# How a nanobody meets a flavin-dependent oxidoreductase

The starting design is a 112-residue nanobody that sits against helices and a short stretch of strand on its target, an LLM class flavin-dependent oxidoreductase from Actinomycetes.

Target sequence: MTPGTVLDAVRAYREAFRPSEVLSEPYVLVSADVVVAADDETARRLASPYGRWVLSIRSGHGAIPFPSPDEAAAHRWTDQERELVADRVSTQFAGVPEAVAEKLGALRRATDADELLITTITHRHADRVRSYELLARAWEKQDW

Starting nanobody: EVQLVESGGGLVQAGGSLRLSCVASGITFGFLLVAWYRQPPGNERDWVATIWRGYANEADSVKGRFTVSRDNAKNTLYLQMNSLEPEDTATYYCWDVLRGIWGQGTLVTVSS

The predicted pose of the binder on its target:
């Protein structure tokens, strides 16, 4: 999978904003990096390569394909490397569907966001599709 | 290990003010996405206020009376509560959303 697929979802935000319309405030779009699975252990495994992937991007050697959990676990982290990716790793929304929907609800409450843009990256495409499906069901059940 | 400890609760007369604190230990970056919830006696937990980066928001029922804020240097989240009403009587909880950690709560009692 290429980084371009993830970026296409983010670009939809720019096309939805219409500054020429009569609005008292601009339309607020907030993005979140999300991984949902049926159980917490699976969600943690699916999310675990994220730091390694971000490290590849920020190290200037070009993005690697998003690793499997086992491939990512083979990397031995230095403190400098952990710090380089902490901002992205510490702001992931991962877990079971209800827990992630609740966390995203808190984000919406803090920002008064008009729309949340969900980005998900996983090693296997099927896991990414399943994550969006599980989240969508839980999100529909949220009491706004 | 990350721990959250709330303080500042107590007994206050209606119309009074309190400032609640939530101190985090075991974190090096301070709070990222954190919230105040409250649980009135015999009732469910209700959202009170949430702060994320430069964004802060309070529930409609307390807006204008309560203000959430933080001091990153002290790893402390605050809830300034003004114009307290008996209906504000509850145990107030701090929640580190992304870490999934709740504090043990601090009791606020507002007498008429």
């Amino acid at each position: 999978m290429t980084p371009g697929t993830v970026l296409d979802a983010v670009r939809a935000y720019r096309e939805a904003f219409r500054p020429s319309e009569v609005l008292s405030e601009p339309y607020v779009l907030v993005s979140a990096d999300v991984v949902v699975a049926a159980d917490d252990e699976t969600a943690r495994r699916l999310a675990s390569p994220y730091g390694r992937w971000v490290l590849s991007i920020r190290s200037g050697h070009g993005a690697i394909p998003f690793p499997s959990p086992d491939e990512a676990a083979a990397h031995r982290w230095t403190d400098q490397e952990r710090e380089l990716v902490a901002d992205r790793v510490s702001t992931q929304f991962a877990g079971v569907p209800e827990a992630v929907a609740e966390k995203l609800g808190a984000l919406r409450r803090a920002t008064d966001a008009d729309e949340l843009l969900i980005t998900t990256i996983t090693h296997r495409h099927a896991d990414r599709v399943r994550s969006y499906e599980l989240l969508a069901r839980a999100w529909e059940k949220q009491d706004w | 290990e990350v721990q959250l400890v709330e303080s500042g609760g107590g007994l206050v007369q209606a119309g009074g003010s309190l400032r609640l604190s939530c101190v985090a230990s075991g974190i090096t970056f301070g709070f990222l996405l954190v919230a105040w919830y409250r649980q009135p006696p015999g009732n469910e937990r209700d959202w009170v206020a949430t702060i994320w980066r430069g964004y802060a928001n309070e529930a409609d029922s307390v807006k204008g009376r309560f203000t959430v804020s933080r001091d990153n240097a002290k790893n402390t989240l605050y809830l300034q509560m003004n114009s307290l009403e008996p209906e504000d009587t509850a145990t107030y909880y701090c929640w580190d959303v992304l870490r999934g950690i709740w504090g043990q709560g601090t009791l606020v009692t507002v007498s008429s």

All three binding loops take part. In CDR1, Leu33 lies against target Phe93, Ala106 and Leu107. In CDR2, Trp52 meets target Leu107 and Thr111, while Asn57 hydrogen-bonds to the backbone of target Arg109. CDR3 contributes Trp95, Val97 and Leu98.

Numbering runs sequentially along each chain, not by an antibody scheme. All structures and binding outcomes here are computed, and none has been measured. Each variant is compared with its parent, the best design so far.

## CDR2 and its partners in CDR3

Does binding survive V34A+W52Y intact? Yes, predicted binding is about the same. Binder position 34 makes no steady contact either way. Tyr52 keeps tryptophan's contact with target Leu107 and trades Thr111 for Pro3 and Leu7, suggesting that either aromatic ring can serve. The parent stays.

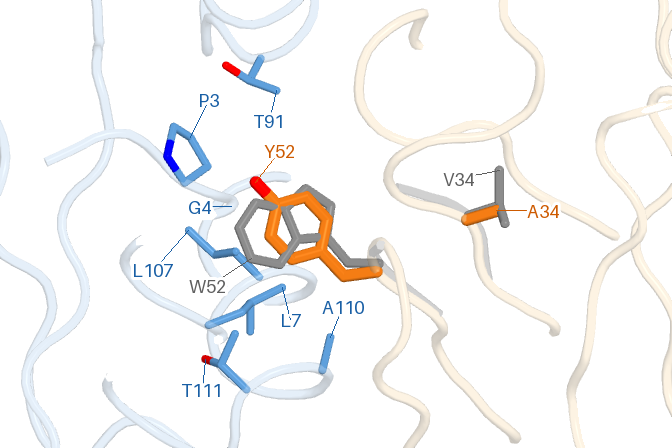
W52Y and V34A near target Pro3, Leu7, Leu107 and Thr111, with the old binder laid onto the new pose, old side chains gray, new ones orange and target residues blue. Here and below, any dashes link polar atoms that lie close in one sampled model; the description keeps to bonds found in a majority of the models.

Is it fair to call V34A+W52Y+Y55F+L98F a better binder? Yes, it is predicted to bind better, and it becomes the parent. Phe98 keeps leucine's contacts with target Thr91 and Phe93 and adds Gln92. Phe55 rests on target Leu7, where tyrosine only grazed Ala110 and Thr111. Since V34A+W52Y alone is neutral, the added swaps probably matter, though neither is isolated.

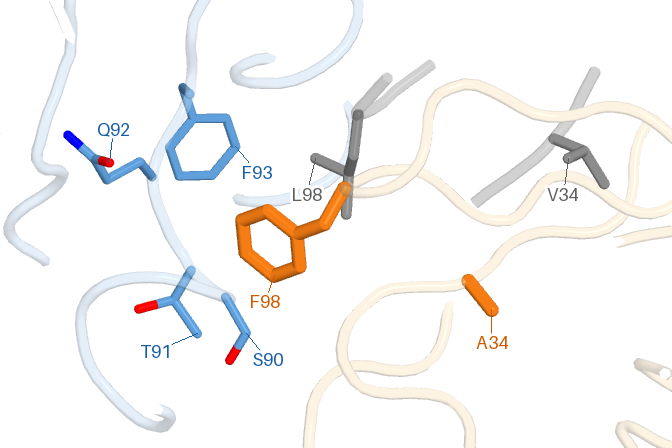
L98F and V34A, with target Ser90, Thr91, Gln92 and Phe93.

Is the T50I version better than its parent? No, they are predicted to be on par, so Thr50 stays. Isoleucine retains threonine's contacts with target Ala106 and Ala110 and adds Arg109. However, binder Leu33 loses target Phe93 and binder Phe98 loses Gln92, which may cancel any benefit.

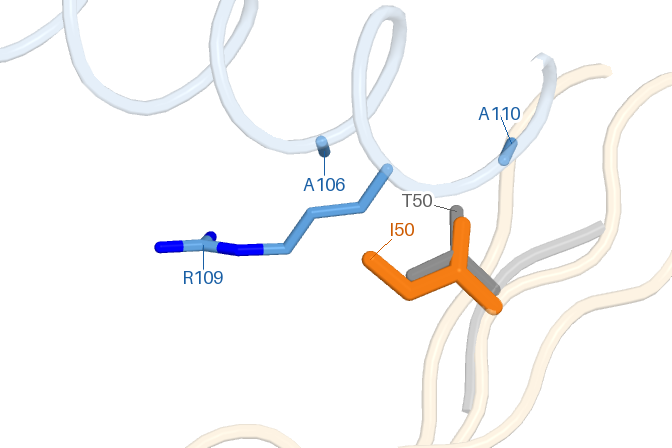
T50I beside target Ala106, Arg109 and Ala110.

Is A56F+W95Q likely to gain or lose affinity? It is predicted to lose a great deal and is dropped. Binder position 56 only brushes target Ala110 either way. Trp95 lies against target Glu102 and Lys103, whereas glutamine holds neither. Losing a broad ring over those long side chains is the likelier cause, though the swaps come together.

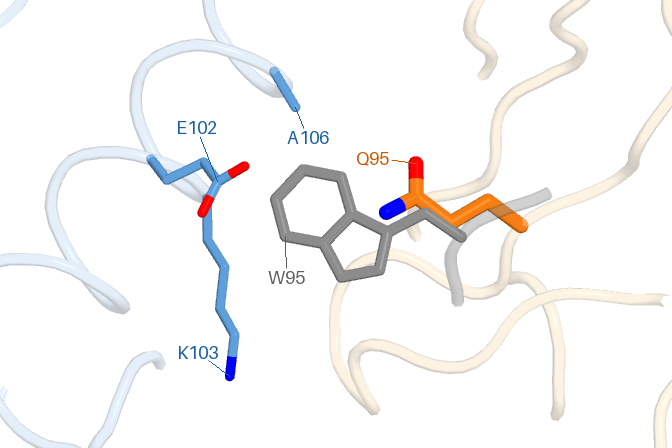
W95Q beside target Glu102, Lys103 and Ala106.

Does F55K+R99P make the nanobody bind better? No, predicted binding stays about the same, and the parent stands. Lys55 gives up target Leu7 and merely skims Ala110 and Thr111. Pro99 grazes target Lys103, where arginine had no steady partner. The Leu7 contact therefore looks dispensable.

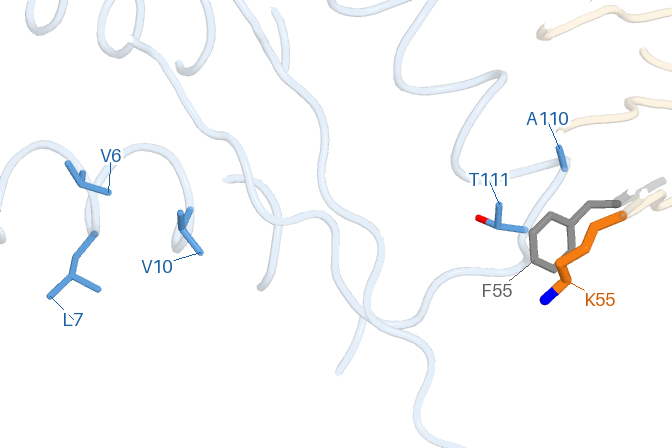
F55K with target Leu7, Ala110 and Thr111.

## Around target Phe93 and Ala106

What should we expect from L33R+Y52F+F55L+F98V? Predicted binding falls sharply, and the variant has no reliable placement from which to read new contacts. Arginine would bring charge to the nonpolar patch of target Phe93, Ala106 and Leu107, and valine would cover less than binder Phe98 does. Both are plausible costs, but neither is isolated.

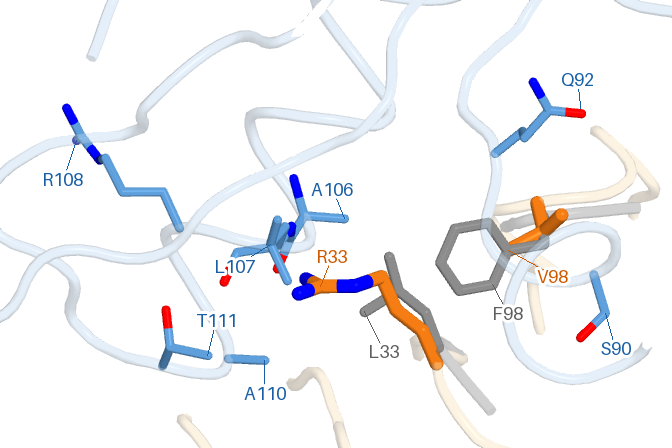
L33R and F98V laid onto the parent's pose, near target Gln92, Ala106 and Leu107.

Does binding come through L33T+F98M intact? No, it is predicted to weaken greatly, leaving the bound arrangement uncertain. Threonine is shorter and more polar than Leu33, and methionine lacks the flat ring of Phe98. Both parent residues touch target Phe93, so the pair may undermine the same patch.

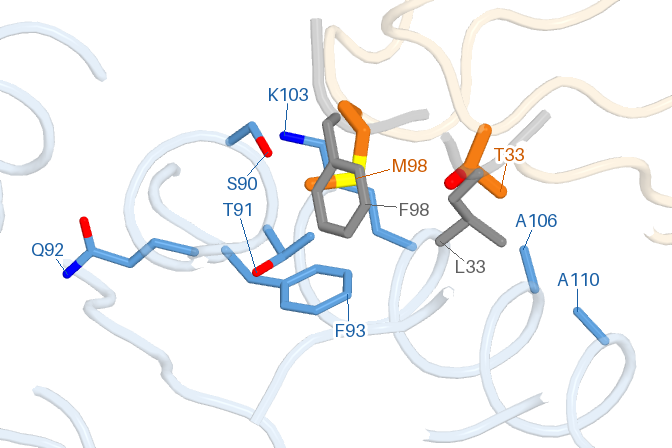
F98M and L33T, with target Thr91, Gln92, Phe93 and Ala106.

Would you agree that V97Y beats the parent? The prediction disagrees: it binds far worse. Tyrosine keeps valine's contacts with target Lys103 and Ala106 and adds Glu102. But binder Trp95 loses Glu102 and Lys103, and binder Leu33 loses Phe93. The larger ring appears to crowd its neighbors out of place, and Val97 stays.

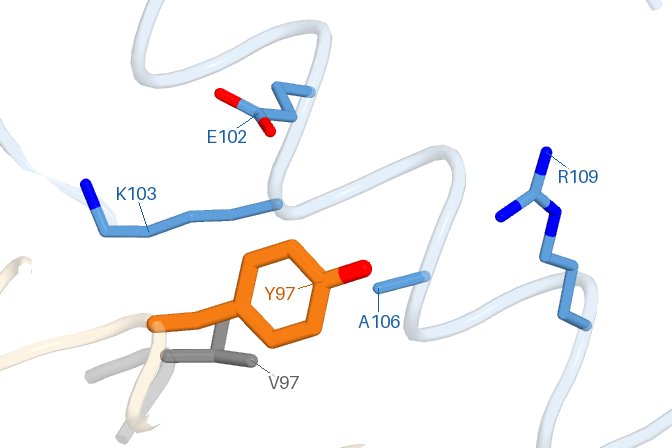
V97Y beside target Glu102, Lys103, Ala106 and Arg109.

## The edges near target Lys103 and Ala110

Is the A56V+G100P version the better binder? No, it is predicted to be much poorer, with no dependable pose. In the parent, Ala56 only brushes target Ala110 and Gly100 brushes Lys103, so lost contacts explain little. Proline's rigidity or valine's branching might distort a loop.

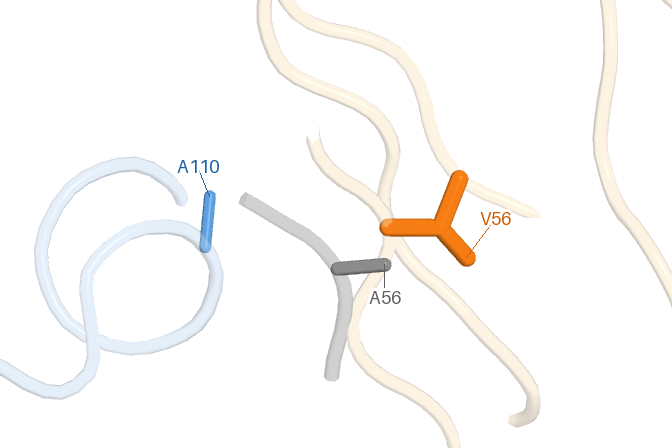
A56V beside target Ala110.

Should R99A+G100D gain or lose affinity? It is predicted to gain, and both swaps carry forward. Where glycine hardly reached target Lys103, Asp100 packs against it and forms a salt bridge. That charge pairing is the natural explanation. Binder position 99 has no steady contact before or after, although removing its positive charge could also help.

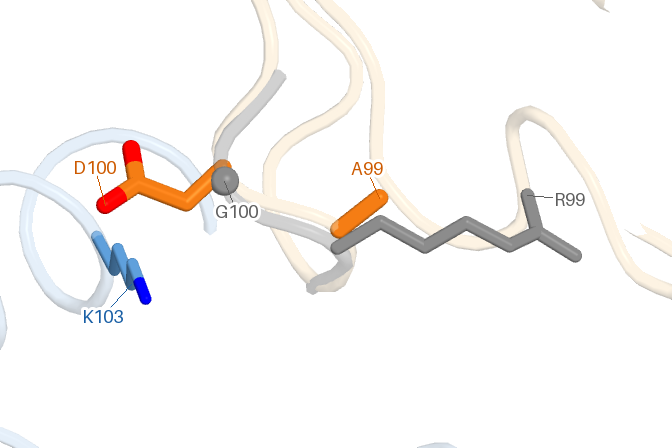
G100D and R99A, with target Lys103.

## Across the three loops

Does L33I+F55W+N57V+F98L improve binding? No, predicted binding is far worse, and no trustworthy pose emerges. Valine cannot make a side-chain hydrogen bond, so Asn57's link to target Arg109 is probably lost, and isoleucine branches differently from Leu33. The other swaps alter binder Phe98 and Phe55, which in this parent rests on target Thr111. No single swap can be blamed.

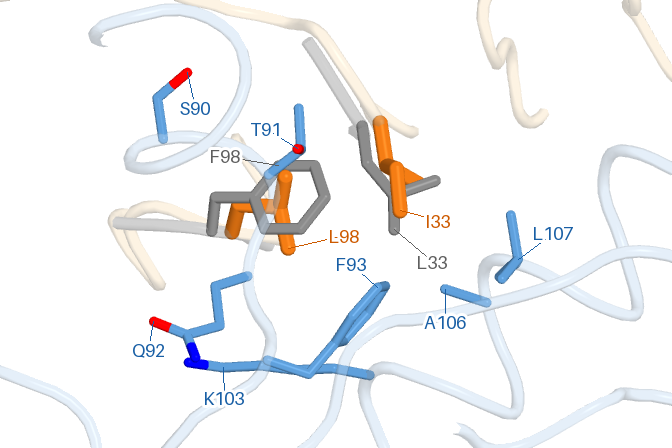
F98L and L33I, with target Gln92, Phe93, Ala106 and Leu107.

What is the expected outcome of I51L+Y52G+F55Y+F98N? Predicted binding is greatly diminished. Gly52 gives up target Leu107, and Leu51 loses a faint touch on Ala110. Asn98 exchanges packing across target Thr91, Gln92 and Phe93 for a hydrogen bond to the Ser90 backbone. Tyr55 moves from target Thr111 to Leu7 and Ala110. These new contacts apparently cannot replace the lost aromatic packing.

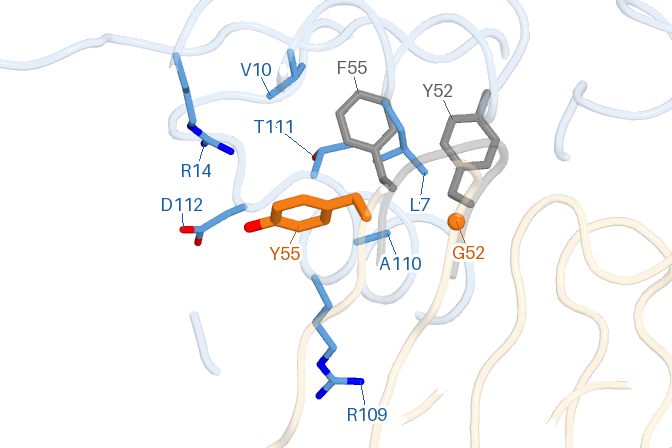
F55Y and Y52G, with target Leu7, Ala110 and Thr111.

Does binding withstand L32I+L33K+I51Y+D100S? No, it is predicted to weaken severely, and the nanobody cannot be placed with confidence. Binder Leu32 and Ile51 make only glancing contacts in the parent. Suspicion falls more on Lys33, a charge facing nonpolar target residues, and Ser100, which cannot form the salt bridge to target Lys103.

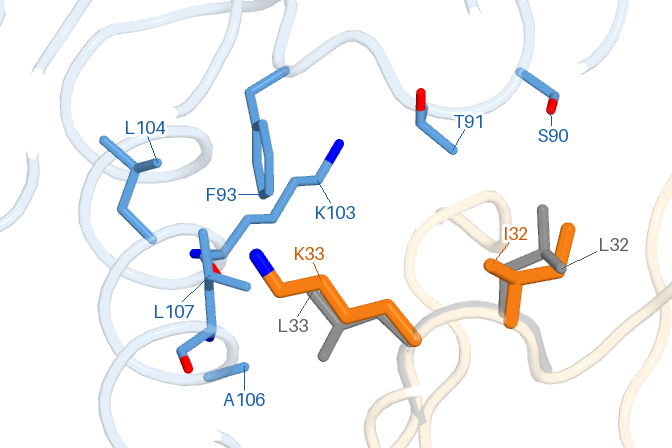
L33K and L32I laid onto the parent's pose, near target Ser90, Phe93, Ala106 and Leu107.

## CDR1 and the neighboring loops

Can F31L claim to be a better binder? Yes, it is predicted to bind better and becomes the parent. Neither phenylalanine nor leucine here touches the target steadily, but nearby binder Phe29 gains a contact with target Ser90. The effect seems indirect, perhaps through how CDR1 settles.

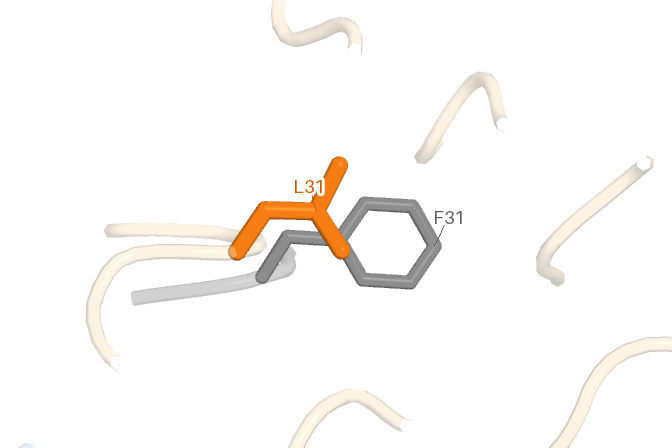
F31L, with no target residue close enough to be drawn.

Does R53N+V97M+F98Y+D100E outdo the parent? No, it is predicted to be far poorer, with no credible bound arrangement. Binder Arg53 has no steady contact to lose, but the other swaps enlarge side chains already resting on target Phe93, Lys103 or Ala106. Crowding is a plausible cause, and keeping a negative charge at position 100 does not rescue the variant.

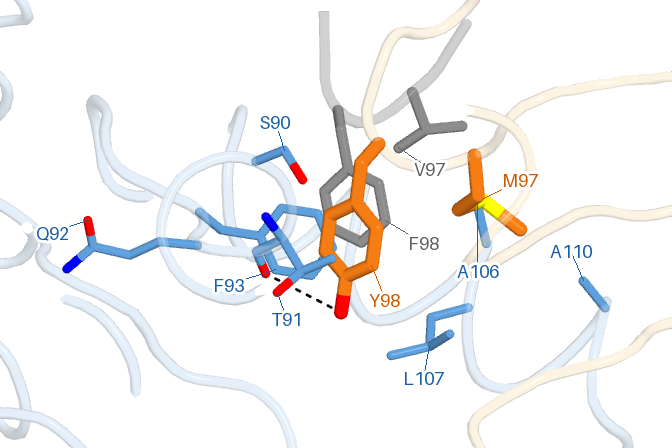
F98Y and V97M, with target Thr91, Gln92, Phe93 and Ala106.

Is L33N likely to raise or lower affinity? It is predicted to lower it greatly, and the pose becomes uncertain. This lone swap isolates binder position 33. Asparagine is close to leucine in size but polar, which suggests that target Phe93, Ala106 and Leu107 need a nonpolar partner.

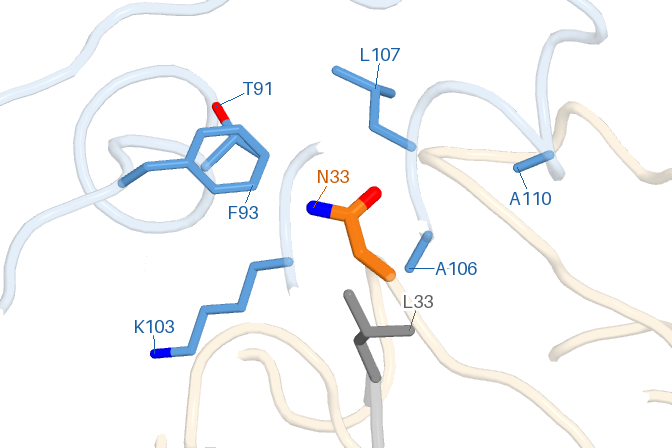
L33N beside target Phe93, Ala106 and Leu107.

Does F55Y strengthen binding? No, predicted binding stays about the same, so Phe55 remains. Either ring rests on target Thr111, and the hydroxyl seems to matter little. This hints that L98F contributed more than Y55F when they arrived together, although the parent has changed since.

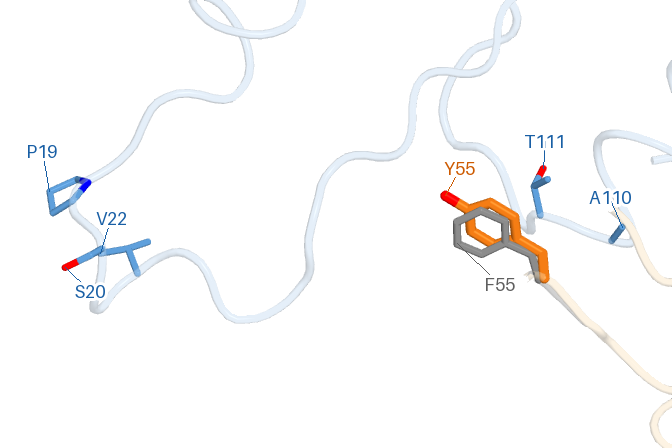
F55Y near target Ala110 and Thr111.

## What this target wants

The best design carries F31L+V34A+W52Y+Y55F+L98F+R99A+G100D. It is predicted to bind far better than the start, with a confidently modelled interface.

Final sequence: EVQLVESGGGLVQAGGSLRLSCVASGITFGLLLAAWYRQPPGNERDWVATIYRGFANEADSVKGRFTVSRDNAKNTLYLQMNSLEPEDTATYYCWDVFADIWGQGTLVTVSS

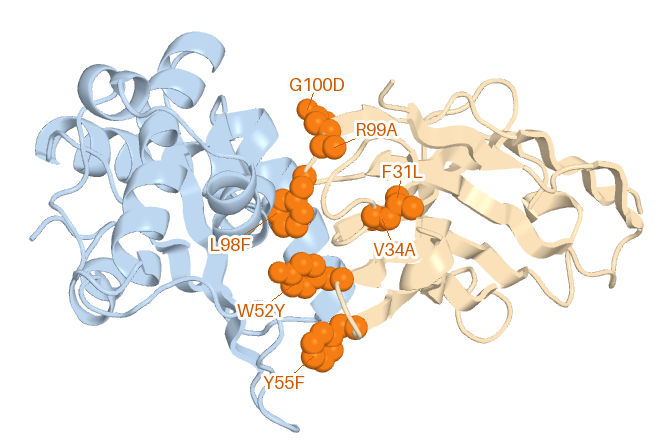
The whole final complex, with the target pale blue, the binder pale orange and side chains that differ from the start as orange spheres.

The predictions favor a closely fitted, nonpolar center. The clearest cases are leucine at binder position 33, against target Phe93, Ala106 and Leu107, and compact valine at 97, against Lys103 and Ala106. Combined swaps also support aromatic rings: Trp95 over target Glu102 and Lys103, Phe98 along Thr91 to Phe93, and tyrosine or tryptophan at 52 against Leu107.

Around that center, they favor matched polar partners. Binder Asp100 pairs with target Lys103, while Tyr37 and Asn57 retain hydrogen bonds to target Arg109, which also rests against binder Trp47. Leucine is preferred to phenylalanine at 31 despite making no steady contact, and positions 50, 55 and 99 tolerate some variety.

The main things to avoid are polarity at 33 and bulk at 97. Removing the rings at 52, 95 or 98 also looks risky, since a new contact is worth little if it costs the packing already in place.